The target is an HPr family phosphocarrier protein from Candidatus Poseidoniia.

Target sequence: MAVENLVTVTNPVGLHARPVAQIVELARSLEVVITINKGETVGHGHSTLSMLAMGVVTGDEVVVRATGKDAEIAVQEVLAVLTSREPS

Starting nanobody, numbered sequentially along its chain: EVQLVESGGGLVQAGESLRLSCAASGSTISNDAAGWYRQPPGKQREGVAAINGEGSIAYAESVKGRFAISKANAKNTVYLQMNSLRPEDTAVYYCKVRKGNDYYWGQGTQVTVSS

Modelled complex:
Amino acid sequence: MAVENLVTVTNPVGLHARPVAQIVELARSLEVVITINKGETVGHGHSTLSMLAMGVVTGDEVVVRATGKDAEIAVQEVLAVLTSREPS
Amino acid sequence: EVQLVESGGGLVQAGESLRLSCAASGSTISNDAAGWYRQPPGKQREGVAAINGEGSIAYAESVKGRFAISKANAKNTVYLQMNSLRPEDTAVYYCKVRKGNDYYWGQGTQVTVSS
């Protein structure tokens, strides 16, 4: 099953190390393949380094894609990471 | 800090219904993503249902059409309505909430479905 969603990043820290680590763990635990696109730049949900290298910051628009078992939950969980509010 | 307490589990027959509750305390969860996960006996924890802060909902394929997640903001509570229960739905069910960049989990509630 393949699911995708366009989202504006509102997490104040963008795609920083902690959000990236959470996405990597989501991909592993939900047994899905996750990709995040900012234009031509692609981050892979199994690779912390590829996602950090994207340089995604607050305000960027990205496309979140998931394929695999329960890809709908995976996309929702990644969206929650990218749109988190109230960082300290 | 958020504390989550699940309730509503129990032993039921196949085809029956249960409603799980996840009561949050310490902070409101009205604008936070929440979800239900379950751990069947001898298996890894798996996703069941998710609801985001804006109200969008996703379900695992195995429960679609049978389960319904909802949130009652006035009661600071997340629910899982489970209809047409099957023996394979037997698991410990956990509530999860994402607040800020942190996850909070409940202790879990046992659901057992006998044939």
């Amino acid at each position: 099953m393949a699911v995708e969603n366009l989202v504006t990043v509102t997490n104040p820290v963008g795609l920083h190390a902690r959000p990236v680590a959470q996405i990597v763990e989501l991909a592993r635990s939900l047994e899905v393949v996750i990709t995040i696109n900012k234009g031509e730049t692609v981050g892979h949900g199994h690779s912390t380094l590829s996602m950090l290298a994207m340089g995604v910051v607050t305000g960027d628009e990205v496309v979140v894609r998931a394929t695999g078992k329960d890809a709908e939950i995976a996309v929702q969980e990644v969206l929650a990471v990218l749109t988190s509010r109230e960082p300290s | 800090e958020v504390q989550l307490v699940e309730s509503g589990g129990g032993l039921v027959q196949a085809g029956e219904s249960l409603r799980l509750s996840c009561a949050a305390s310490g902070s409101t969860i009205s604008n936070d993503a929440a979800g239900w996960y379950r751990q069947p006996p001898g298996k890894q924890r798996e996703g069941v249902a998710a609801i985001n802060g804006e109200g969008s909902i996703a379900y695992a394929e195995s429960v679609k059409g049978r389960f319904a997640i909802s949130k009652a903001n006035a009661k600071n509570t997340v629910y899982l309505q489970m209809n047409s229960l099957r023996p394979e739905d037997t698991a410990v069910y956990y509530c999860k909430v994402r607040k800020g960049n942190d996850y909070y989990w409940g202790q879990g509630t046992q659901v057992t479905v006998s044939s």

All structures here are predicted, and the outcomes are computed from their interfaces rather than measured.

Round 1 makes the replacements A58I in the binder's CDR2 and N101I in CDR3, and comes out far behind in the prediction. In the starting design, Ala58 rests against the target's Glu72, Ile73 and Gln76, while Asn101 hydrogen-bonds to the target's Asn11 and, through backbone bonds, to Arg18 and Gln22. The variant has no reliable docking arrangement, so crowding at 58 and lost polarity at 101 are only possible explanations.

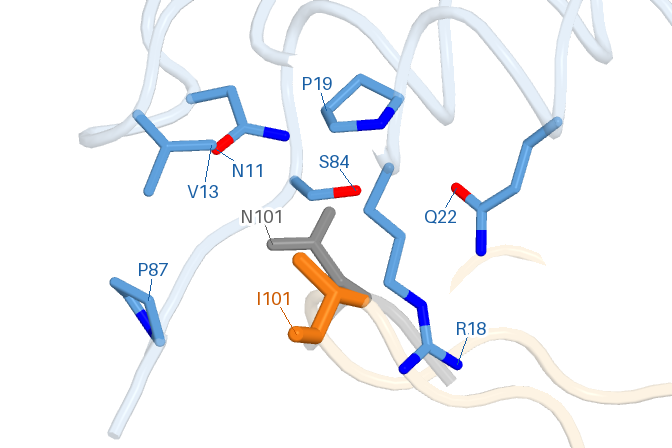
N101I overlaid on the earlier pose near target Asn11, Arg18 and Gln22, with the old side chain gray, the new one orange and target residues blue. Only one of the repeated predictions is pictured each time, with dashes for its possible hydrogen bonds; the description keeps to bonds found in a majority of the models.

Round 2 tries G100L and N101G in CDR3, for a large predicted loss. Gly100 has a backbone hydrogen bond to the target's Ser84. Adding bulk there while removing the neighboring side chain may reshape the loop, but the binder's placement is too uncertain to tell.

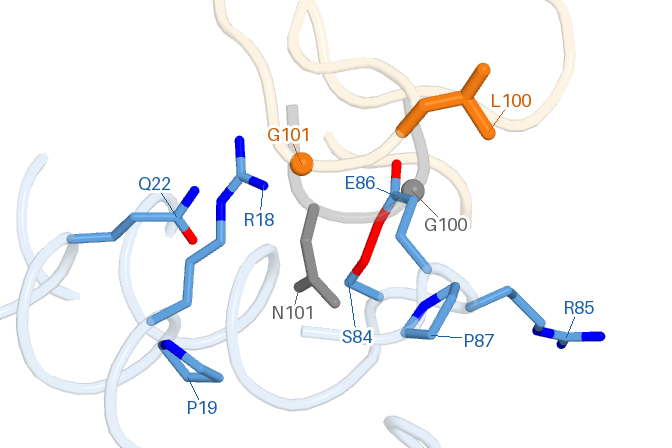
G100L and N101G near target Arg18, Gln22 and Ser84.

With R98E and Y103F, both in CDR3, round 3 falls far behind in the prediction. Arg98 hydrogen-bonds to the target's Gln22 and Ser84 and lies against Ala80 and Val81, and Tyr103 leans on Gln22. No dependable pose emerges. Reversing the charge near the target's acidic Glu77 seems more disruptive than removing a hydroxyl, though the effects are not separated.

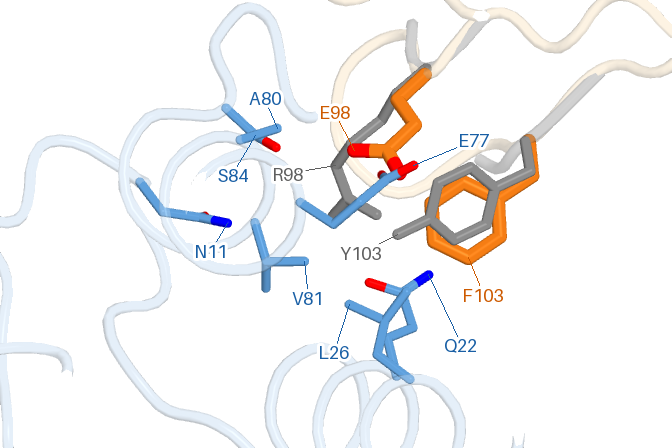
R98E and Y103F overlaid on the earlier pose near target Gln22, Ala80, Val81 and Ser84.

Round 4 pairs N52D with A58T in CDR2, and the predicted loss is again large. Asn52 hydrogen-bonds to the target's Gln76, on a helix that also carries Glu72 and Glu77. The new contacts are unresolved, but aspartate brings negative charge toward an acidic surface, and threonine adds a branch where alanine fits.

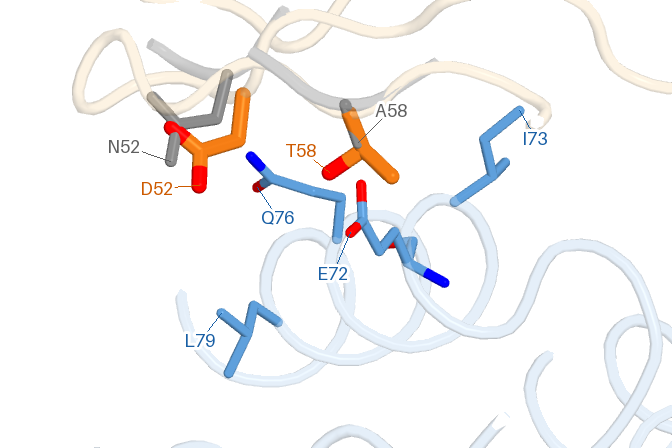
N52D and A58T overlaid on the earlier pose near target Glu72, Ile73 and Gln76.

A58S and G100N leave round 5 far behind in the prediction, without a well-defined complex. Serine is hardly larger than alanine, but its hydroxyl may suit the target's Ile73 poorly. Asparagine could also restrict the backbone that bonds to the target's Ser84.

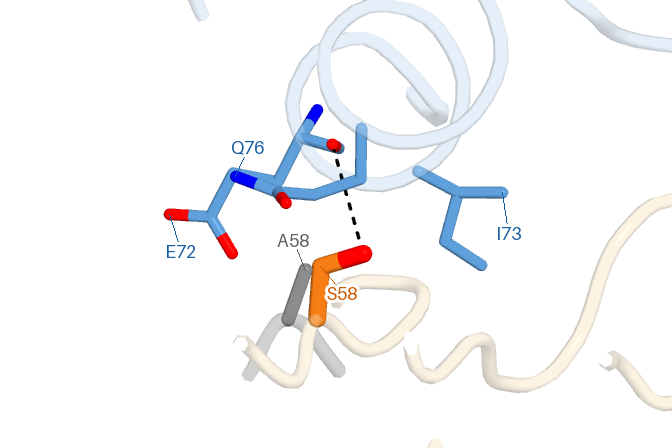
A58S beside target Glu72, Ile73 and Gln76.

Round 6 combines Y59F in CDR2 with G100S and brings a large predicted loss. Tyr59 only grazes the target's Glu72 and Ile73, and Gly100 contributes a backbone bond. The variant cannot be placed with confidence, and the old contacts do not explain why such modest changes cost so much.

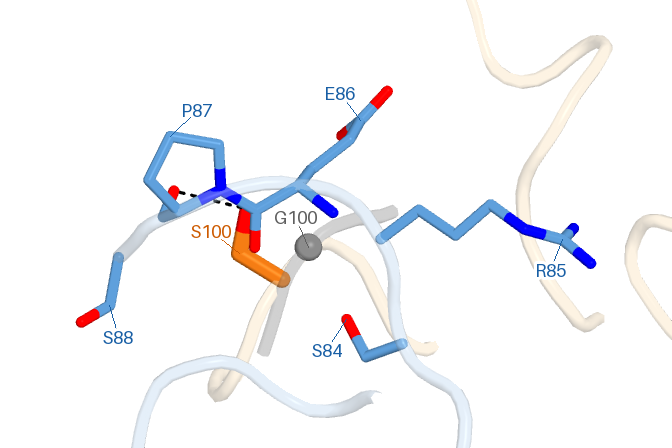
G100S beside the target segment from Ser84 to Ser88.

In round 7, A58P and N101Y come out far behind in the prediction. Proline removes a backbone hydrogen-bond donor and may distort the binder's strand, while tyrosine is much bulkier than the asparagine that reaches the target's Asn11. Without a trustworthy pose, either could be responsible.

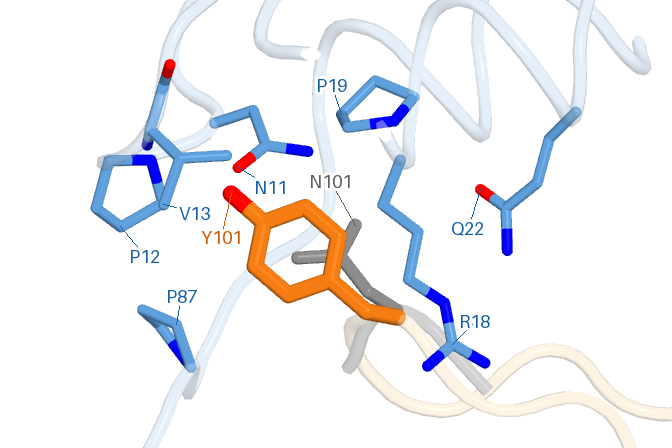
N101Y overlaid on the earlier pose near target Asn11, Arg18 and Gln22.

Round 8, with A58L and Y59F, is another large predicted loss with no settled binding mode. Leucine is nonpolar like alanine, so any harm at 58 would probably come from its size against the target's helix.

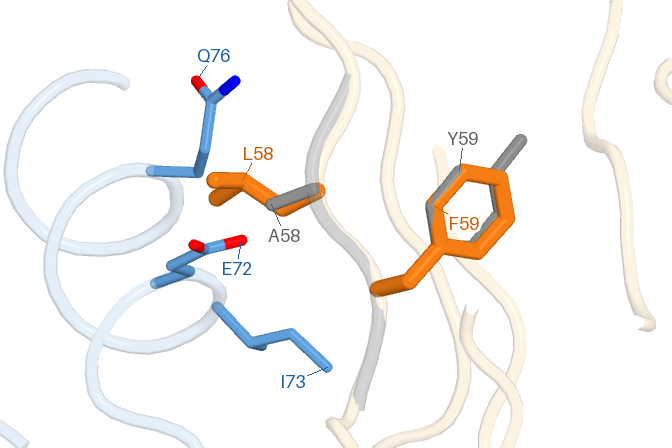
A58L and Y59F overlaid on the earlier pose near target Glu72, Ile73 and Gln76.

G100E and N101S put round 9 far behind in the prediction, and the docking is again uncertain. Glutamate could be repelled by the target's Glu86, and serine may be too short to reach Asn11. The starting sequence is still the working design.

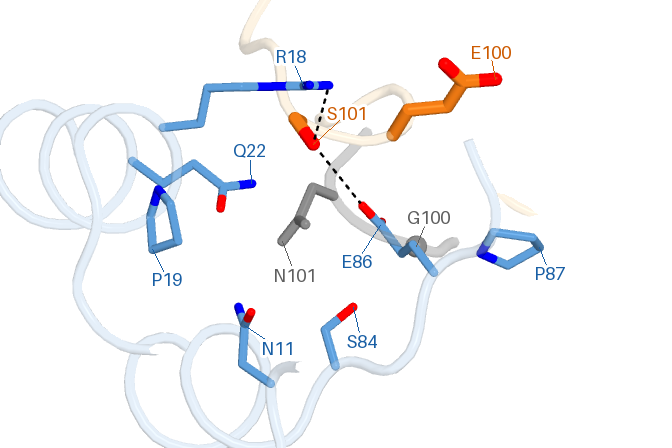
G100E and N101S near target Asn11, Ser84 and Glu86.

Round 10 introduces S56Y in CDR2 and D102S in CDR3, and comes out behind in the prediction. Tyr56 packs against the target's Gln76 but lacks the backbone hydrogen bond that Ser56 makes to it. Asp102's salt bridge with the target's Arg18 becomes a hydrogen bond from serine, usually a weaker pairing. The binder's framework residue Glu61 also loses its backbone bond to the target's Asp70.

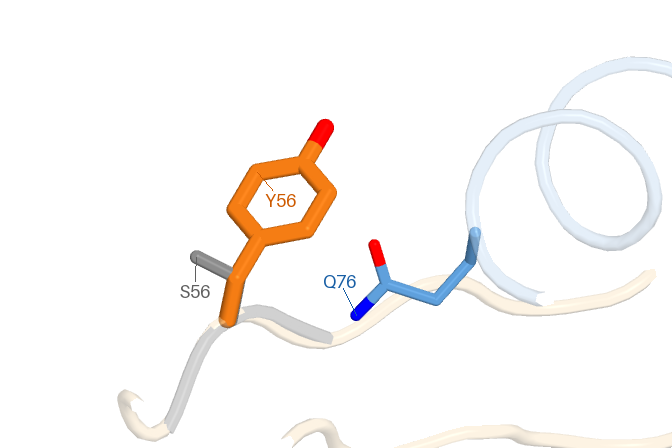
S56Y beside target Gln76.

Round 11 makes E54P in CDR2 and G100F, and comes out ahead in the prediction. Phe100 keeps the backbone bond to the target's Ser84 and adds packing against Pro12 and the stretch from Ser84 to Pro87. A flat aromatic ring suits proline rings and the nonpolar portions of long side chains, which plausibly explains the gain. Position 54 has no consistent target contact before or after, although proline could help by stiffening its loop. Both replacements enter the working design.

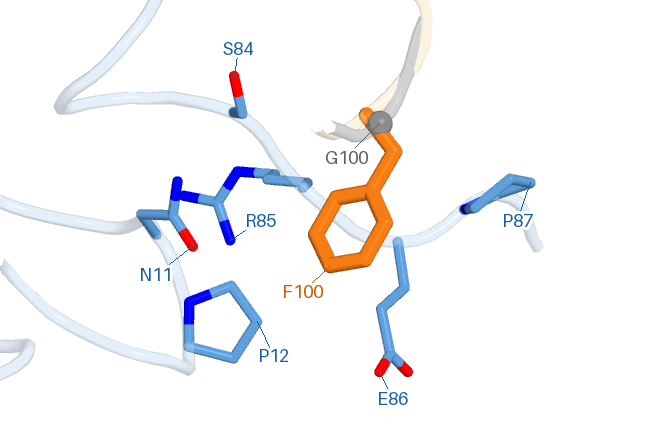
G100F among target Pro12, Ser84, Arg85, Glu86 and Pro87.

A50T and Y59G, both in CDR2, give round 12 a predicted gain. Ala50 only brushes the target's Gln76 and Glu77, whereas Thr50 hydrogen-bonds to Gln76 through both backbone and side chain and packs against Glu77. Threonine offers a hydroxyl and a methyl in little space, a good match for this polar helix face. Gly59 stays as marginal to the interface as Tyr59, so the contacts point to threonine without isolating it. The working design takes on both.

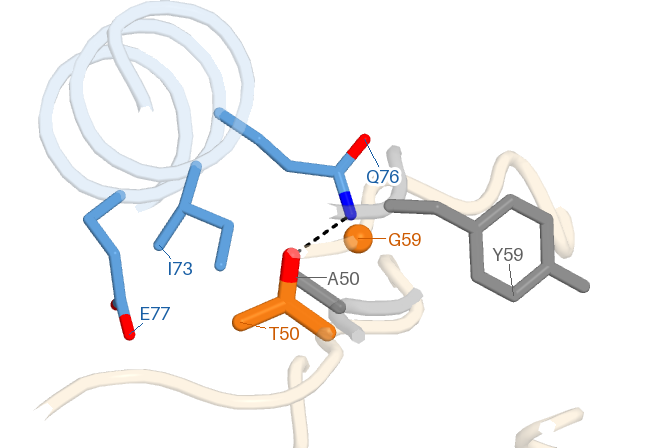
A50T and Y59G near target Ile73, Gln76 and Glu77.

Round 13 tests D102I and Y103I and lands far behind the working design in the prediction. Ile103 still rests on the target's Gln22, but Ile102 cannot form the salt bridge and scarcely reaches Arg18. The binder also loses Arg98's hydrogen bond to Ser84 and Asn101's backbone bond to Arg18, suggesting that the disturbance spreads along CDR3.

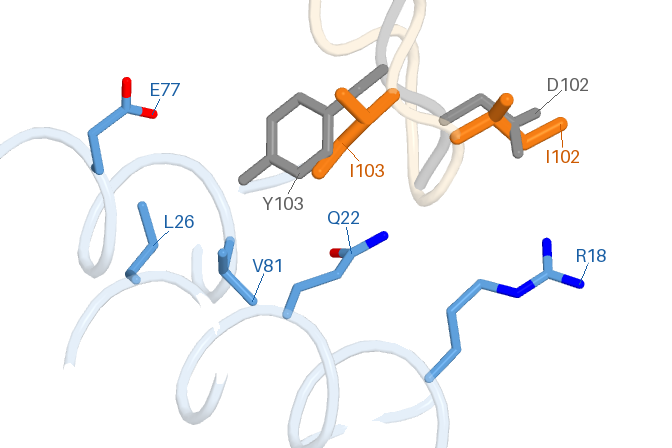
D102I and Y103I near target Arg18 and Gln22.

S56H with D102L produces a large predicted loss in round 14. His56 preserves the backbone bond to the target's Gln76, while Leu102 only skims Arg18 and Gln22. Once more, the salt bridge and Asn101's backbone bond to Arg18 disappear together. Across the variants at 102, charge appears most suitable, a polar group less so and a hydrocarbon least, though each change has a companion.

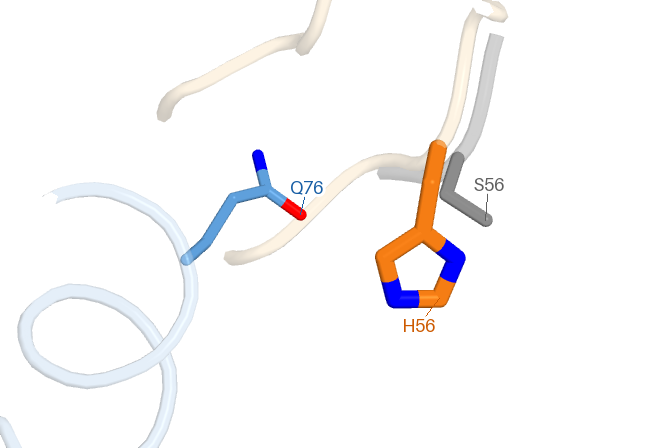
S56H beside target Gln76.

Round 15 applies A58S and F100N and trails far behind in the prediction, with no credible pose. These are the same residues tried in round 5, and Pro54, Thr50 and Gly59 do not rescue them. This time the change also removes the ring that covers the target's Pro12 and Pro87.

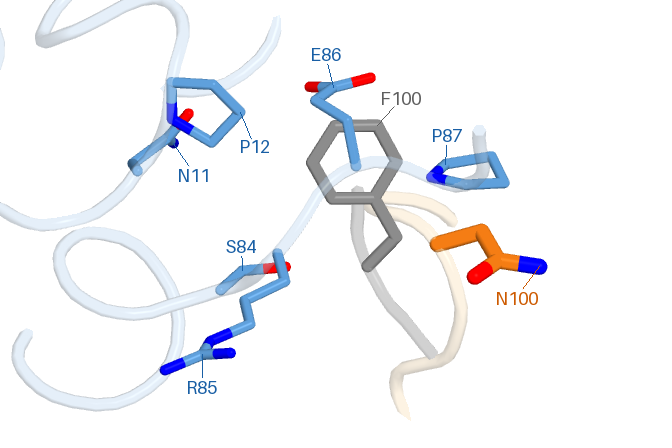
F100N near target Pro12 and Ser84 through Pro87.

For round 16, I51Q in CDR2 and Y103E bring a large predicted loss and an undetermined pose. Ile51 has little contact with the target's Gln76, but this position usually points into a nanobody's core, where glutamine may be unwelcome. Glu103 replaces the ring on the target's Gln22 with a negative charge near Glu77.

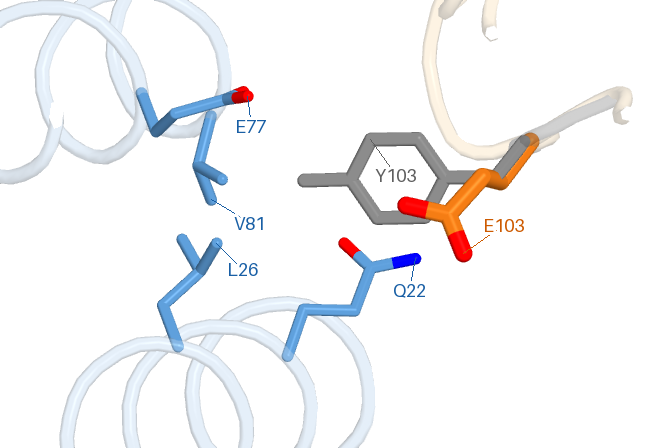
Y103E overlaid on the earlier pose near target Gln22, Leu26, Glu77 and Val81.

Round 17, carrying G59V and R98Y, comes out behind in the prediction. Val59 remains peripheral. Tyr98 keeps the hydrogen bond to the target's Gln22 and packs against Gln22, Ala80 and Val81, but the bond to Ser84 passes to the binder's Asn101. Thr50 loses its contacts with Gln76 and Glu77, and the binder's Asp32 ends up near the target's like-charged Glu86. The binder may have shifted enough to outweigh the retained contacts.

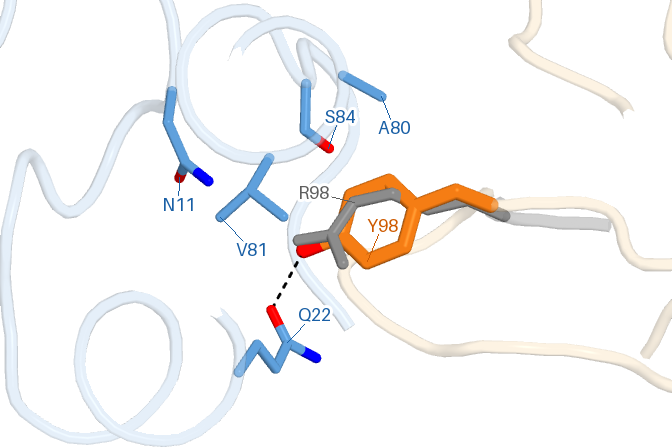
R98Y near target Gln22, Ala80, Val81 and Ser84.

Round 18 reverses two earlier replacements with T50A and F100G, for a large predicted loss. Backbone bonds to the target's Gln76 and Ser84 survive, and Ala50 packs on Gln76. However, threonine's side-chain bond, its packing on Glu77 and all of the ring's packing are gone, as is Glu61's bond to the target's Asp70. Since Pro54 and Gly59 remain, the comparison shows that Thr50 and Phe100 matter as a pair, without dividing the credit.

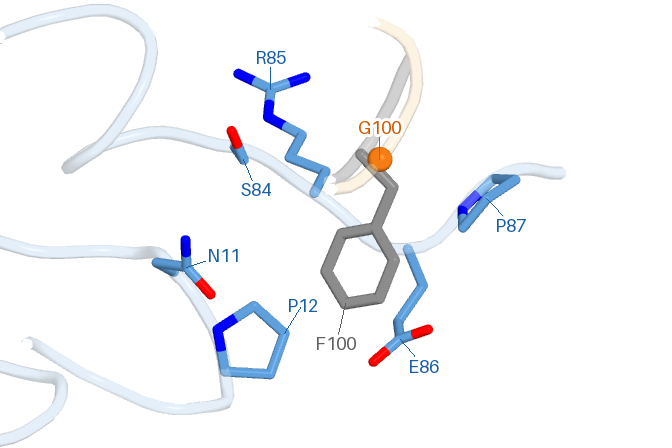
F100G near target Pro12 and Ser84 through Pro87.

The best design overall is that of round 12, with A50T, E54P, Y59G and G100F. It comes out far ahead of the start in the prediction and has a confidently modelled interface.

Final sequence: EVQLVESGGGLVQAGESLRLSCAASGSTISNDAAGWYRQPPGKQREGVATINGPGSIAGAESVKGRFAISKANAKNTVYLQMNSLRPEDTAVYYCKVRKFNDYYWGQGTQVTVSS

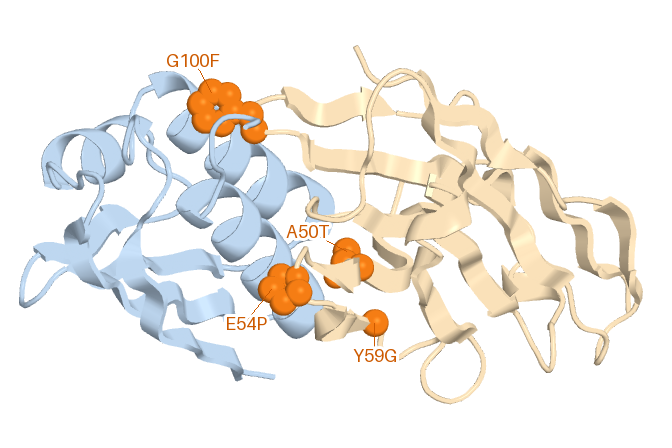
The final complex, with the target pale blue, the binder pale orange and side chains that differ from the start as orange spheres.

On this target, the predictions favor a binder that holds the helix from Glu72 to Glu77 with compact side chains and complementary charges. Thr50 and the Ser56 backbone bond to the target's Gln76, and a small, nonpolar Ala58 fits against Ile73. The binder's Lys64 and Lys96 pair with Glu72 and Glu77, its Tyr37 bonds to Glu77, and its Glu46 pairs with Lys69. These last four were never varied, so only their modelled contacts support them.

In CDR3, the predictions favor arginine at 98 bridging the target's Gln22 and Ser84, phenylalanine at 100 against Pro12 and Ser84 through Pro87, asparagine at 101 reaching Asn11, aspartate at 102 facing Arg18, and tyrosine at 103 on Gln22. They disfavor bulk or polarity at 58, hydrocarbon side chains at 102, giving up Asn101 or the ring at 100, and new negative charge near the target's glutamates. Because every replacement was tested alongside another, these preferences remain inferences.